Antibody Fv variants against an HTH LysR-type domain-containing protein

The target is an HTH LysR-type domain-containing protein from Pseudomonadota: MNLETKWLEDFVALANTRSFSASARQRHVTQPAFSRRIRALEQAVDVTLVDRSTTPIGLTPEGQLFLVTARNLVEQLNESLSHLRGLSIANEALDIVAAHSPGVEFYPPWISRLQQGLGNCQLA

The starting Fv, numbered sequentially along each chain: VH: QVQLVQSGAEVKKPGASVKVSCKASGYTFSKHNIHWVRQAPGQRLEWMGDILTKSGVAGYNQKFKGRVTITRDTSASTAYMELSSLRSEDTAVYYCARTKDGALDSWGQGTLVTVSS VL: DIVMTQSPLSLPVTPGEPASISCRSRQSLVDDNGNTALAWYLQKPGQSPQLLIYKGSNRASGVPDRFSGSGSGTDFTLKISRVEAEDVGVYYCFQLYLVPITFGGGTKLEIK

Here is the predicted structure of the unmutated complex.
């Protein structure tokens, strides 16, 4: 399983707008690319999070539960990184960690030191 | 015929709660979602939130954060909207409407809620 | 939130004459598939809103063919080819492109 933190941010944006087109604009990607990233998240967690059959789009019950987790994870990571580096190390550092640790709890040395300094900021 | 029948008018004091019901008939309730929209006197229509009738998952306009609860009872083909901590500016007609084909195609008759001291 | 602006606010019309109501959104309501998330409603005095036009240009069931909707991504028009007395009320445009769903301020059509 490979889970990227940018997919969590994509899902939160989608939940806030309930529009693929609007969220894609907010995330600075094309709508087809955004849609593929949401599907990739759903595949990685092996559940359907989004109900695409409605306008506006909705969340499945699983999606509503996962949204709480996704918001908390994104918020905690951003707050912790802001305290350490004043926002300069935001999303790109988290994408690197996600890309290098598919199902293995292994991070680049600088991320490992960052997590250890924060105490309990973990990605599951 | 598609029909949405709402509960009757209510008079409430500030700080109370109100729960409006919306009974659907003439279609399969779980196949179409329900929205809640209100209209204060002389004001534009205002979306409060919706519910996915099949799953029971609700979504809310952030303006009402924490004060609105939208639920449904599939066995009764009925949706509910509860607004808590009522204020005088919550005096309005409250509508339920169903979604079909990207539109709110059928509306309830409206429920007047008056909030006065 | 997508701001929806209607004009005119008041529209007195002689029976049998045409009427035109404008709705403008701050951003495009057309998705990448070409679907327009814009609807038109009539609220007659003392009644709930009634759907007239959905997806920008489609007449709802039972709506007379004198009503038509048109427009491009941000600019939309509702036309009534010949106004009848039963057409009196307030007309609203709604966007259903993203939440919160937002509404135009309304156009009151009156017979003069």
């Amino acid at each position: 399983m490979n889970l990227e933190t940018k997919w969590l941010e994509d899902f939160v944006a989608l939940a806030n707008t309930r529009s693929f087109s609007a969220s894609a604009r907010q995330r600075h990607v094309t709508q087809p690319a955004f849609s593929r990233r949401i599907r990739a998240l759903e595949q990685a967690v092996d559940v359907t999070l989004v109900d695409r059959s409605t306008t506006p789009i909705g969340l499945t019950p699983e999606g509503q539960l996962f949204l709480v987790t996704a918001r908390n994870l994104v918020e905690q990571l951003n707050e912790s990184l802001s305290h350490l580096r004043g926002l300069s190390i935001a999303n790109e550092a988290l994408d690197i960690v996600a890309a290098h640790s598919p199902g293995v709890e292994f991070y680049p040395p600088w991320i490992s030191r960052l997590q250890q300094g924060l105490g309990n900021c973990q990605l599951a | 015929q598609v029909q949405l029948v709402q509960s009757g008018a209510e008079v409430k004091k500030p700080g109370a709660s109100v729960k409006v019901s919306c009974k659907a008939s003439g279609y399969t309730f779980s196949k179409h979602n329900i929205h809640w929209v209100r209209q204060a006197p002389g004001q534009r229509l205002e979306w409060m939130g919706d519910i996915l009738t099949k799953s029971g998952v609700a979504g809310y306009n952030q303006k009402f954060k924490g004060r609105v609860t939208i639920t449904r009872d599939t066995s009764a083909s009925t949706a509910y909207m509860e607004l808590s901590s009522l204020r005088s500016e919550d005096t309005a007609v409250y509508y339920c409407a169903r979604t079909k084909d990207g539109a709110l195609d059928s509306w309830g008759q409206g429920t007047l809620v008056t909030v006065s001291s | 939130d997508i701001v929806m602006t209607q004009s005119p606010l008041s529209l007195p019309v002689t029976p049998g004459e045409p009427a035109s109501i404008s709705c403008r959104s701050r951003q495009s309501l057309v998705d990448d598939n070409g679907n327009t998330a814009l609807a038109w409603y009539l609220q007659k005095p003392g009644q709930s809103p009634q759907l007239l036009i959905y997806k920008g240009s489609n007449r709802a069931s039972g709506v007379p063919d004198r009503f038509s909707g048109s427009g491009s991504g941000t600019d939309f028009t509702l036309k009534i080819s010949r106004v009848e007395a039963e057409d009196v009320g307030v007309y609203y445009c709604f966007q259903l492109y993203l939440v919160p769903i937002t509404f135009g301020g309304g156009t009151k059509l009156e017979i003069k």

All structures are computed, and whether an edit strengthens, weakens or maintains binding is likewise predicted rather than measured.

Round 1 tries VL Gln27→Asp, which ranks far worse than the starting design, so the start remains the baseline. Gln27 only grazes target Arg25, and with aspartate there the Fv cannot be placed reliably on the target. An acid near an arginine looks attractive, and the faint original contact does not explain the loss.

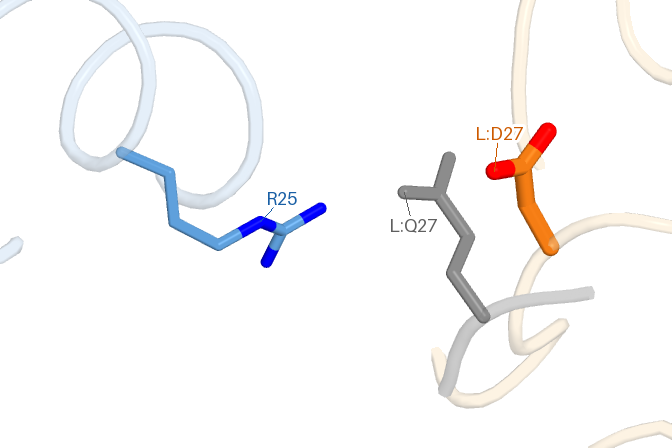
VL Gln27→Asp beside target Arg25, with the old side chain in gray, the new one in orange and target residues in blue. Here and below, any dashes link polar atoms that lie close in one sampled model; the description keeps to bonds found in a majority of the models.

Round 2, VL Ile101→Phe, is predicted to destabilize the complex severely and is dropped. Ile101 has no consistent contact with the target, yet the variant has no dependable binding mode. A rigid aromatic ring may be too bulky for this part of CDR-L3.

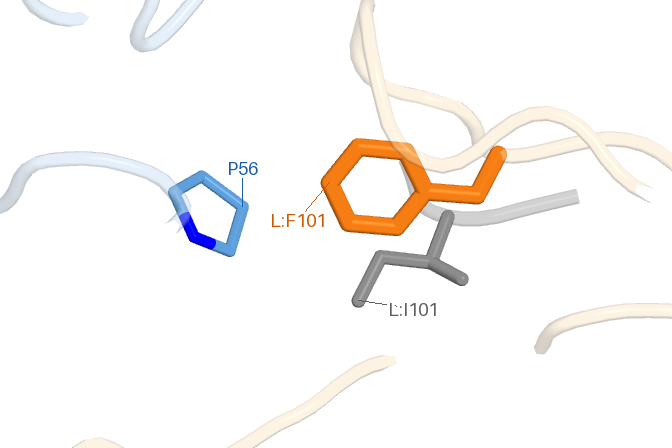
VL Ile101→Phe, shown with target Pro56.

In round 3 the edit is VL Leu98→Thr, and the predicted effect is positive. Leucine lies against target Thr17 and Ala22, whereas threonine hydrogen-bonds to the backbone of Thr17. Elsewhere, VH Leu52 gains contact with target Thr54 and VH Val57 loses target Gln64. A smaller side chain probably fits better this close to the target's main chain, with or without help from the hydroxyl. This variant becomes the baseline.

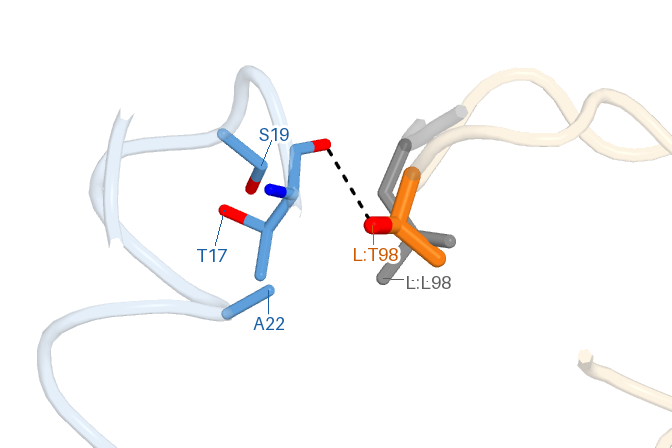
VL Leu98→Thr among target Thr17, Ser19 and Ala22.

Round 4 makes VL Val99→Glu. Predicted affinity is far lower, and the baseline stands. Val99 forms a main-chain hydrogen bond with the backbone of target Thr17 and nestles against Thr17, Arg18 and Pro56. The glutamate variant yields no trustworthy complex. The likely cost is burying a charge where a compact hydrophobic group sat, even with an arginine nearby.

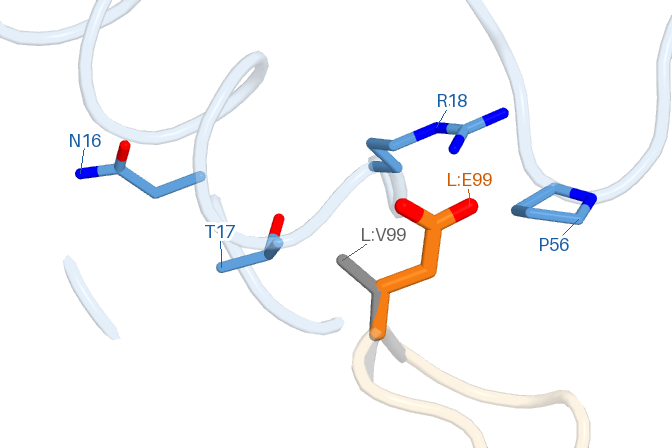
VL Val99→Glu laid onto the baseline's pose, with target Asn16, Thr17, Arg18 and Pro56.

Round 5, VH Leu52→Gln, is predicted to stabilize the complex and is carried forward. In CDR-H2, leucine rests on target Thr54 and Gly58. Glutamine instead hydrogen-bonds to target Asp51 and the backbone of Leu59, while VL Asp32 gains a hydrogen bond to target Ser21. This target loop presents a carboxylate and exposed backbone, so it may be a poor setting for a bulky hydrophobic residue.

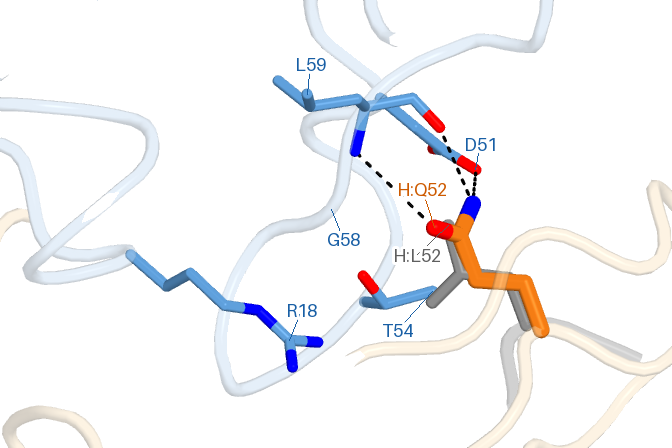
VH Leu52→Gln with target Asp51, Thr54, Gly58 and Leu59.

Round 6 combines VL Ala37→Tyr/Ile101→Leu, and the pair ranks better, becoming the baseline. Ala37 has no lasting contact with the target, but tyrosine reaches target Thr55. Leu101 settles against target Pro56, which isoleucine only brushes. VL Asp32 trades its hydrogen bond to target Ser21 for backbone-mediated bonds with Gln31, and VL Tyr97 takes up Ser21. VH Asn33 and VL Leu96 loosen from target Thr54 and Thr55, respectively. Closer packing on the target's Thr55–Pro56 stretch plausibly helps, though neither edit can be credited alone.

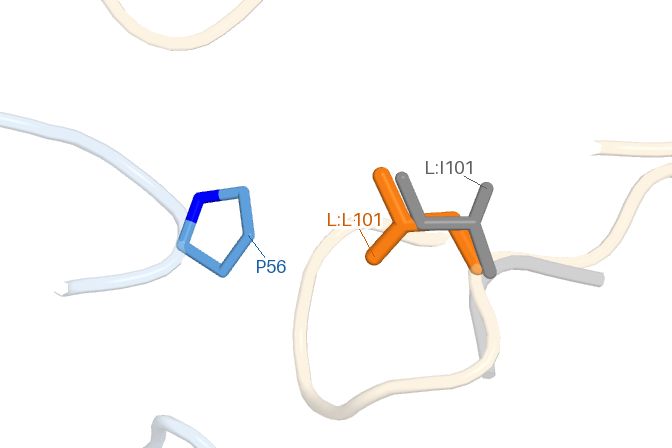
VL Ile101→Leu next to target Pro56.

Round 7 pairs VH Ala58→Thr/VL Val99→Ile and is predicted to be neutral, so neither edit is kept. VH position 58 skims target Gln64 with either side chain. VL Ile99 preserves valine's backbone bond and packing and extends to target Asn16, while VH Gln52 loses its bond to target Asp51. The site around VL position 99 appears to accept a slightly larger branched hydrophobic residue.

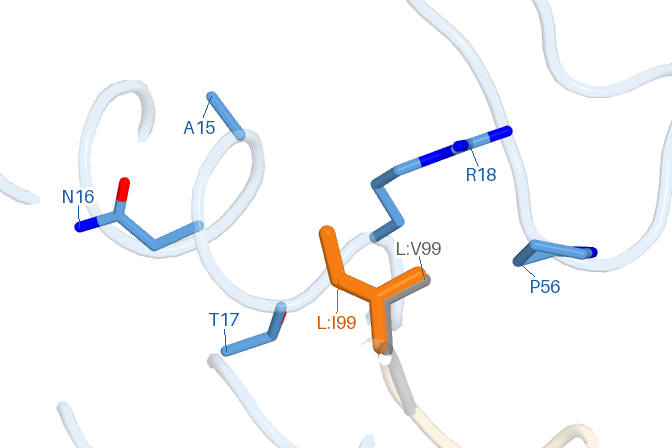
VL Val99→Ile with target Asn16, Thr17, Arg18 and Pro56.

With VH Ser55→Tyr/VL Ser28→Asp in round 8, predicted affinity is about unchanged, and the baseline stays. VH Tyr55 covers target Asp51, Thr60 and Pro61, where serine meets only Pro61. VL Asp28 keeps the backbone hydrogen bond to target Arg25 and adds packing and a salt bridge to it. VH Asn33 regains target Thr54, and VH Val57 loses Pro61. The added contacts bring no net advantage, perhaps because they only repay the cost of displacing water.

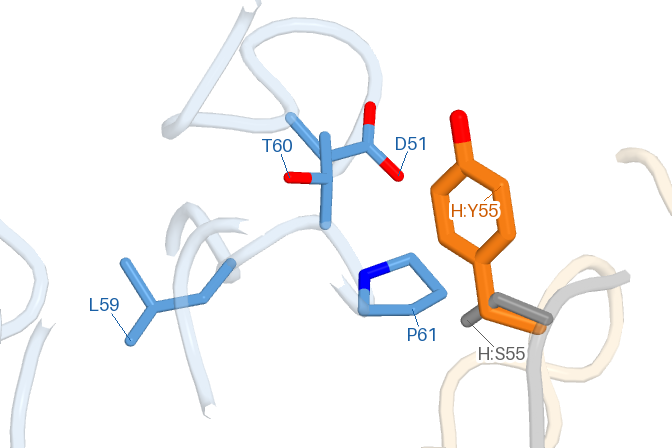
VH Ser55→Tyr alongside target Asp51, Leu59, Thr60 and Pro61.

Round 9 introduces VL Tyr37→Asn/Val99→His, which is predicted to be strongly deleterious and is discarded. Asn37 hardly reaches target Thr55. His99 retains the backbone bond to target Thr17 and the contact with Arg18, but no longer packs against Thr17 or Pro56. The salt bridge from VH Asp50 to target Arg18 also disappears, as do the contacts of VH Gln52 with target Asp51 and VH Val57 with target Pro61. A new hydrogen bond from VL Gln27 to target Arg25 does not compensate. The disruption spreads across both chains, and either edit could be responsible.

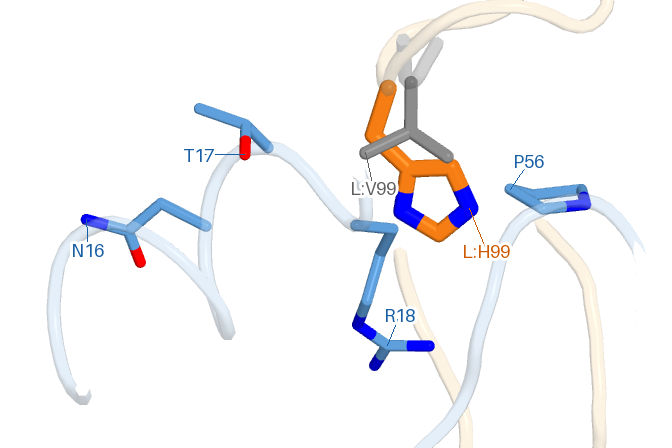
VL Val99→His amid target Asn16, Thr17, Arg18 and Pro56.

Round 10 tests VH Gln52→Leu/VL Val99→Ala. The predicted effect is strongly negative, and the baseline is retained. No reliable arrangement emerges, so the new contacts cannot be read. Leucine already ranks below glutamine at VH position 52, and alanine is probably too short to replace valine against target Thr17, Arg18 and Pro56. Their shares of the loss cannot be separated.

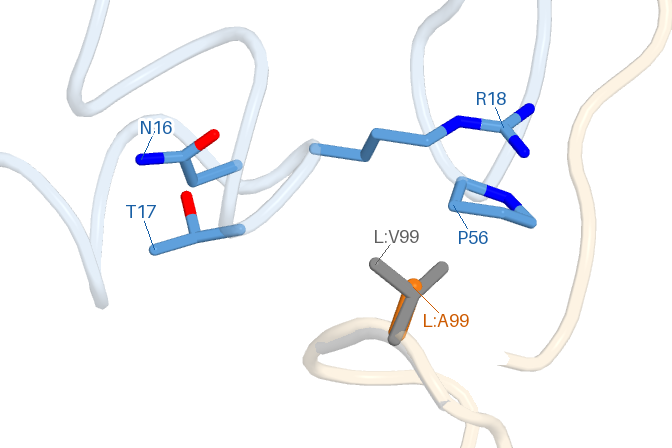
VL Val99→Ala superimposed on the baseline's pose, with target Asn16, Thr17, Arg18 and Pro56.

In round 11, VL Leu96→Ser/Tyr97→Asp ranks worse and is not kept. Position 96 stays at the fringe of the interface near target Thr55. Tyr97 lies over target Ser21 and Ala22 and hydrogen-bonds to Ser21, Arg25 and the Ala22 backbone. Aspartate keeps the main-chain bond to target Ser19 and bonds to Ser19 and Ser21, but gives up the packing and the reach to Arg25. VL Thr98 exchanges its hydrogen bond to target Thr17 for simple contact, and VH Gln52 loses its bond to target Asp51. Removing the ring from this helix is a plausible cause, although the pair does not isolate it.

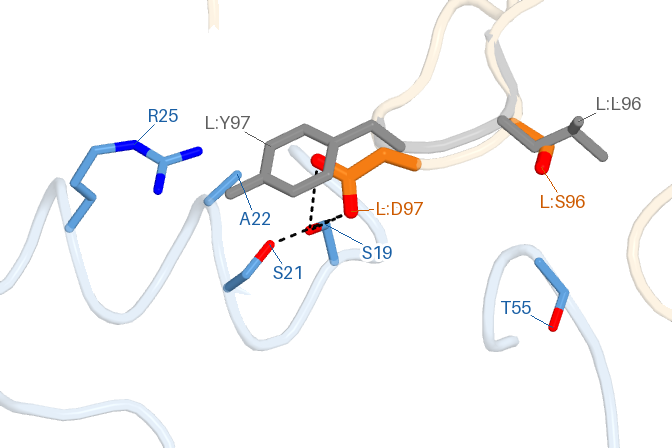
VL Leu96→Ser/Tyr97→Asp with target Ser19, Ser21, Ala22, Arg25 and Thr55.

Round 12 is VH Gln52→Gly, which ranks about level with the baseline, so glutamine stays. Glycine gives up the hydrogen bonds to target Asp51 and Leu59 and makes no persistent contact, while VH Asn33 moves onto target Thr54. Those bonds therefore seem dispensable, and the gain in round 5 may owe more to removing leucine than to adding an amide.

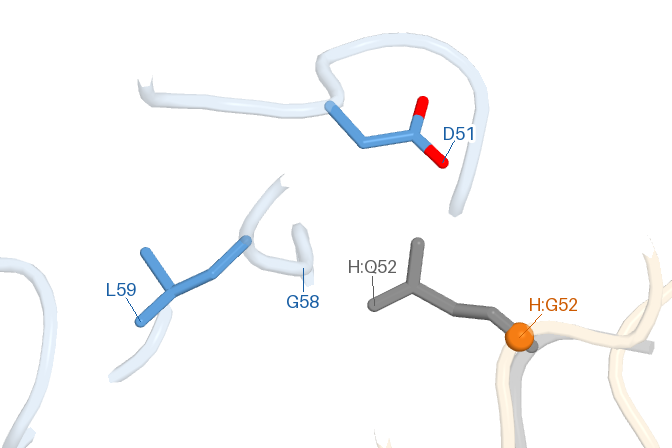
VH Gln52→Gly near target Asp51, Gly58 and Leu59.

Round 13, VL Thr98→Ala, is predicted to be neutral, and threonine is retained. Alanine loses the hydrogen bond to the backbone of target Thr17 and only lightly meets Thr17, Ser19 and Ala22. Taken with round 3, this suggests that small size matters more here than the hydroxyl.

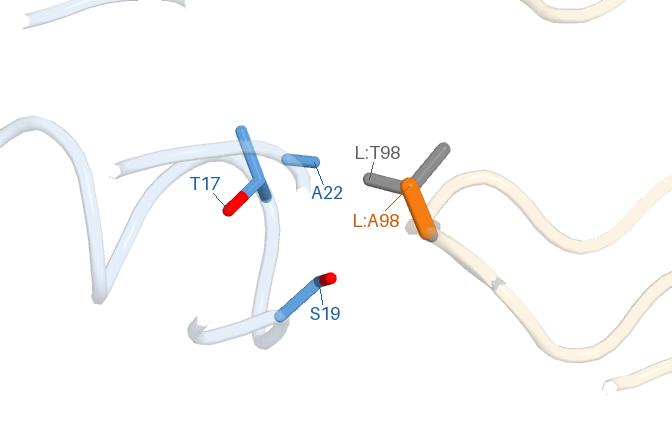
VL Thr98→Ala facing target Thr17, Ser19 and Ala22.

Round 14 joins VH Asp50→Tyr/VL Leu96→Gln, and predicted affinity is much lower. The baseline holds. VH Asp50 forms the salt bridge with target Arg18, while VL Leu96 has only a glancing contact with target Thr55. The variant has no well-defined position on the target. Replacing the charged partner of Arg18 with a large neutral ring is the likelier cause, but a contribution from VL Gln96 cannot be excluded.

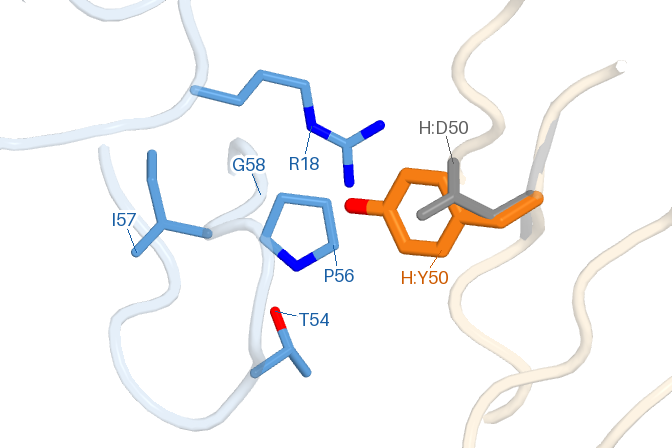
VH Asp50→Tyr laid onto the baseline's pose, with target Arg18, Thr54, Pro56, Ile57 and Gly58.

Round 15 makes VH Asn33→Ser, with essentially no predicted effect, and the edit is not adopted. Both small polar side chains in CDR-H1 merely graze target Thr54, so little changes at the interface.

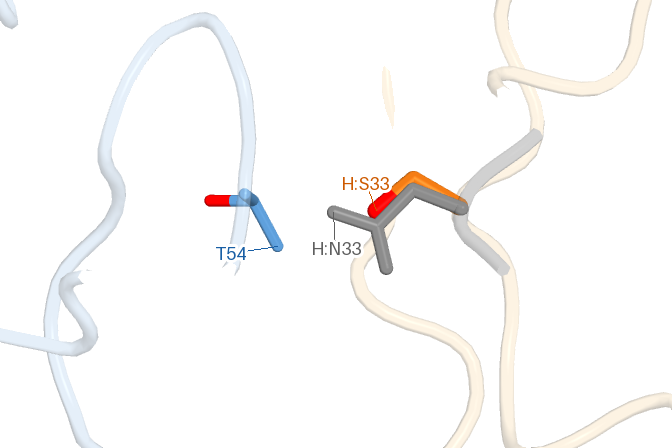
VH Asn33→Ser beside target Thr54.

The best design overall is the baseline set in round 6. It carries VH Leu52→Gln and VL Ala37→Tyr/Leu98→Thr/Ile101→Leu, ranks far better than the start, and has a confidently predicted interface.

Its sequence: VH: QVQLVQSGAEVKKPGASVKVSCKASGYTFSKHNIHWVRQAPGQRLEWMGDIQTKSGVAGYNQKFKGRVTITRDTSASTAYMELSSLRSEDTAVYYCARTKDGALDSWGQGTLVTVSS VL: DIVMTQSPLSLPVTPGEPASISCRSRQSLVDDNGNTYLAWYLQKPGQSPQLLIYKGSNRASGVPDRFSGSGSGTDFTLKISRVEAEDVGVYYCFQLYTVPLTFGGGTKLEIK

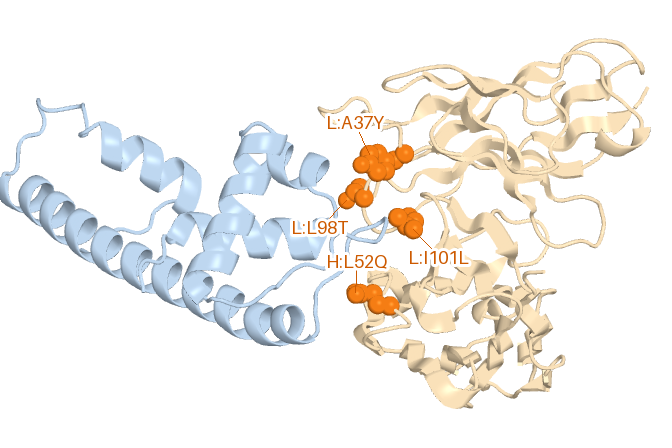
The whole final complex, with the target in pale blue, the Fv in pale orange and the side chains that differ from the start as orange spheres.

Against this target, the predictions favor an interface centered on CDR-L3. VL position 99 suits a branched hydrophobic residue, valine or apparently isoleucine, packed against target Thr17, Arg18 and Pro56 with its backbone bonded to Thr17. VL position 98 suits a small residue such as threonine or alanine. On the evidence of paired edits, the predictions also favor VL Tyr97 along the target helix from Ser21 to Arg25, VL Tyr37 and Leu101 together over target Thr55 and Pro56, and VH Asp50 opposite target Arg18. VH position 52 accepts glutamine or glycine. CDR-L1 adds largely backbone-mediated bonds to target Arg25 and Gln31, while VH Ser55 and Val57 rest on target Pro61.

The predictions disfavor glutamate at VL 99, phenylalanine at VL 101, aspartate at VL 27, and leucine at VL 98 or VH 52. Histidine and alanine at VL 99 are also suspect, though each appears only with another edit. Extra contacts from VH 55 and VL 28 together bring no predicted gain, which suggests that side-chain fit at the center matters more than added contacts at the edge.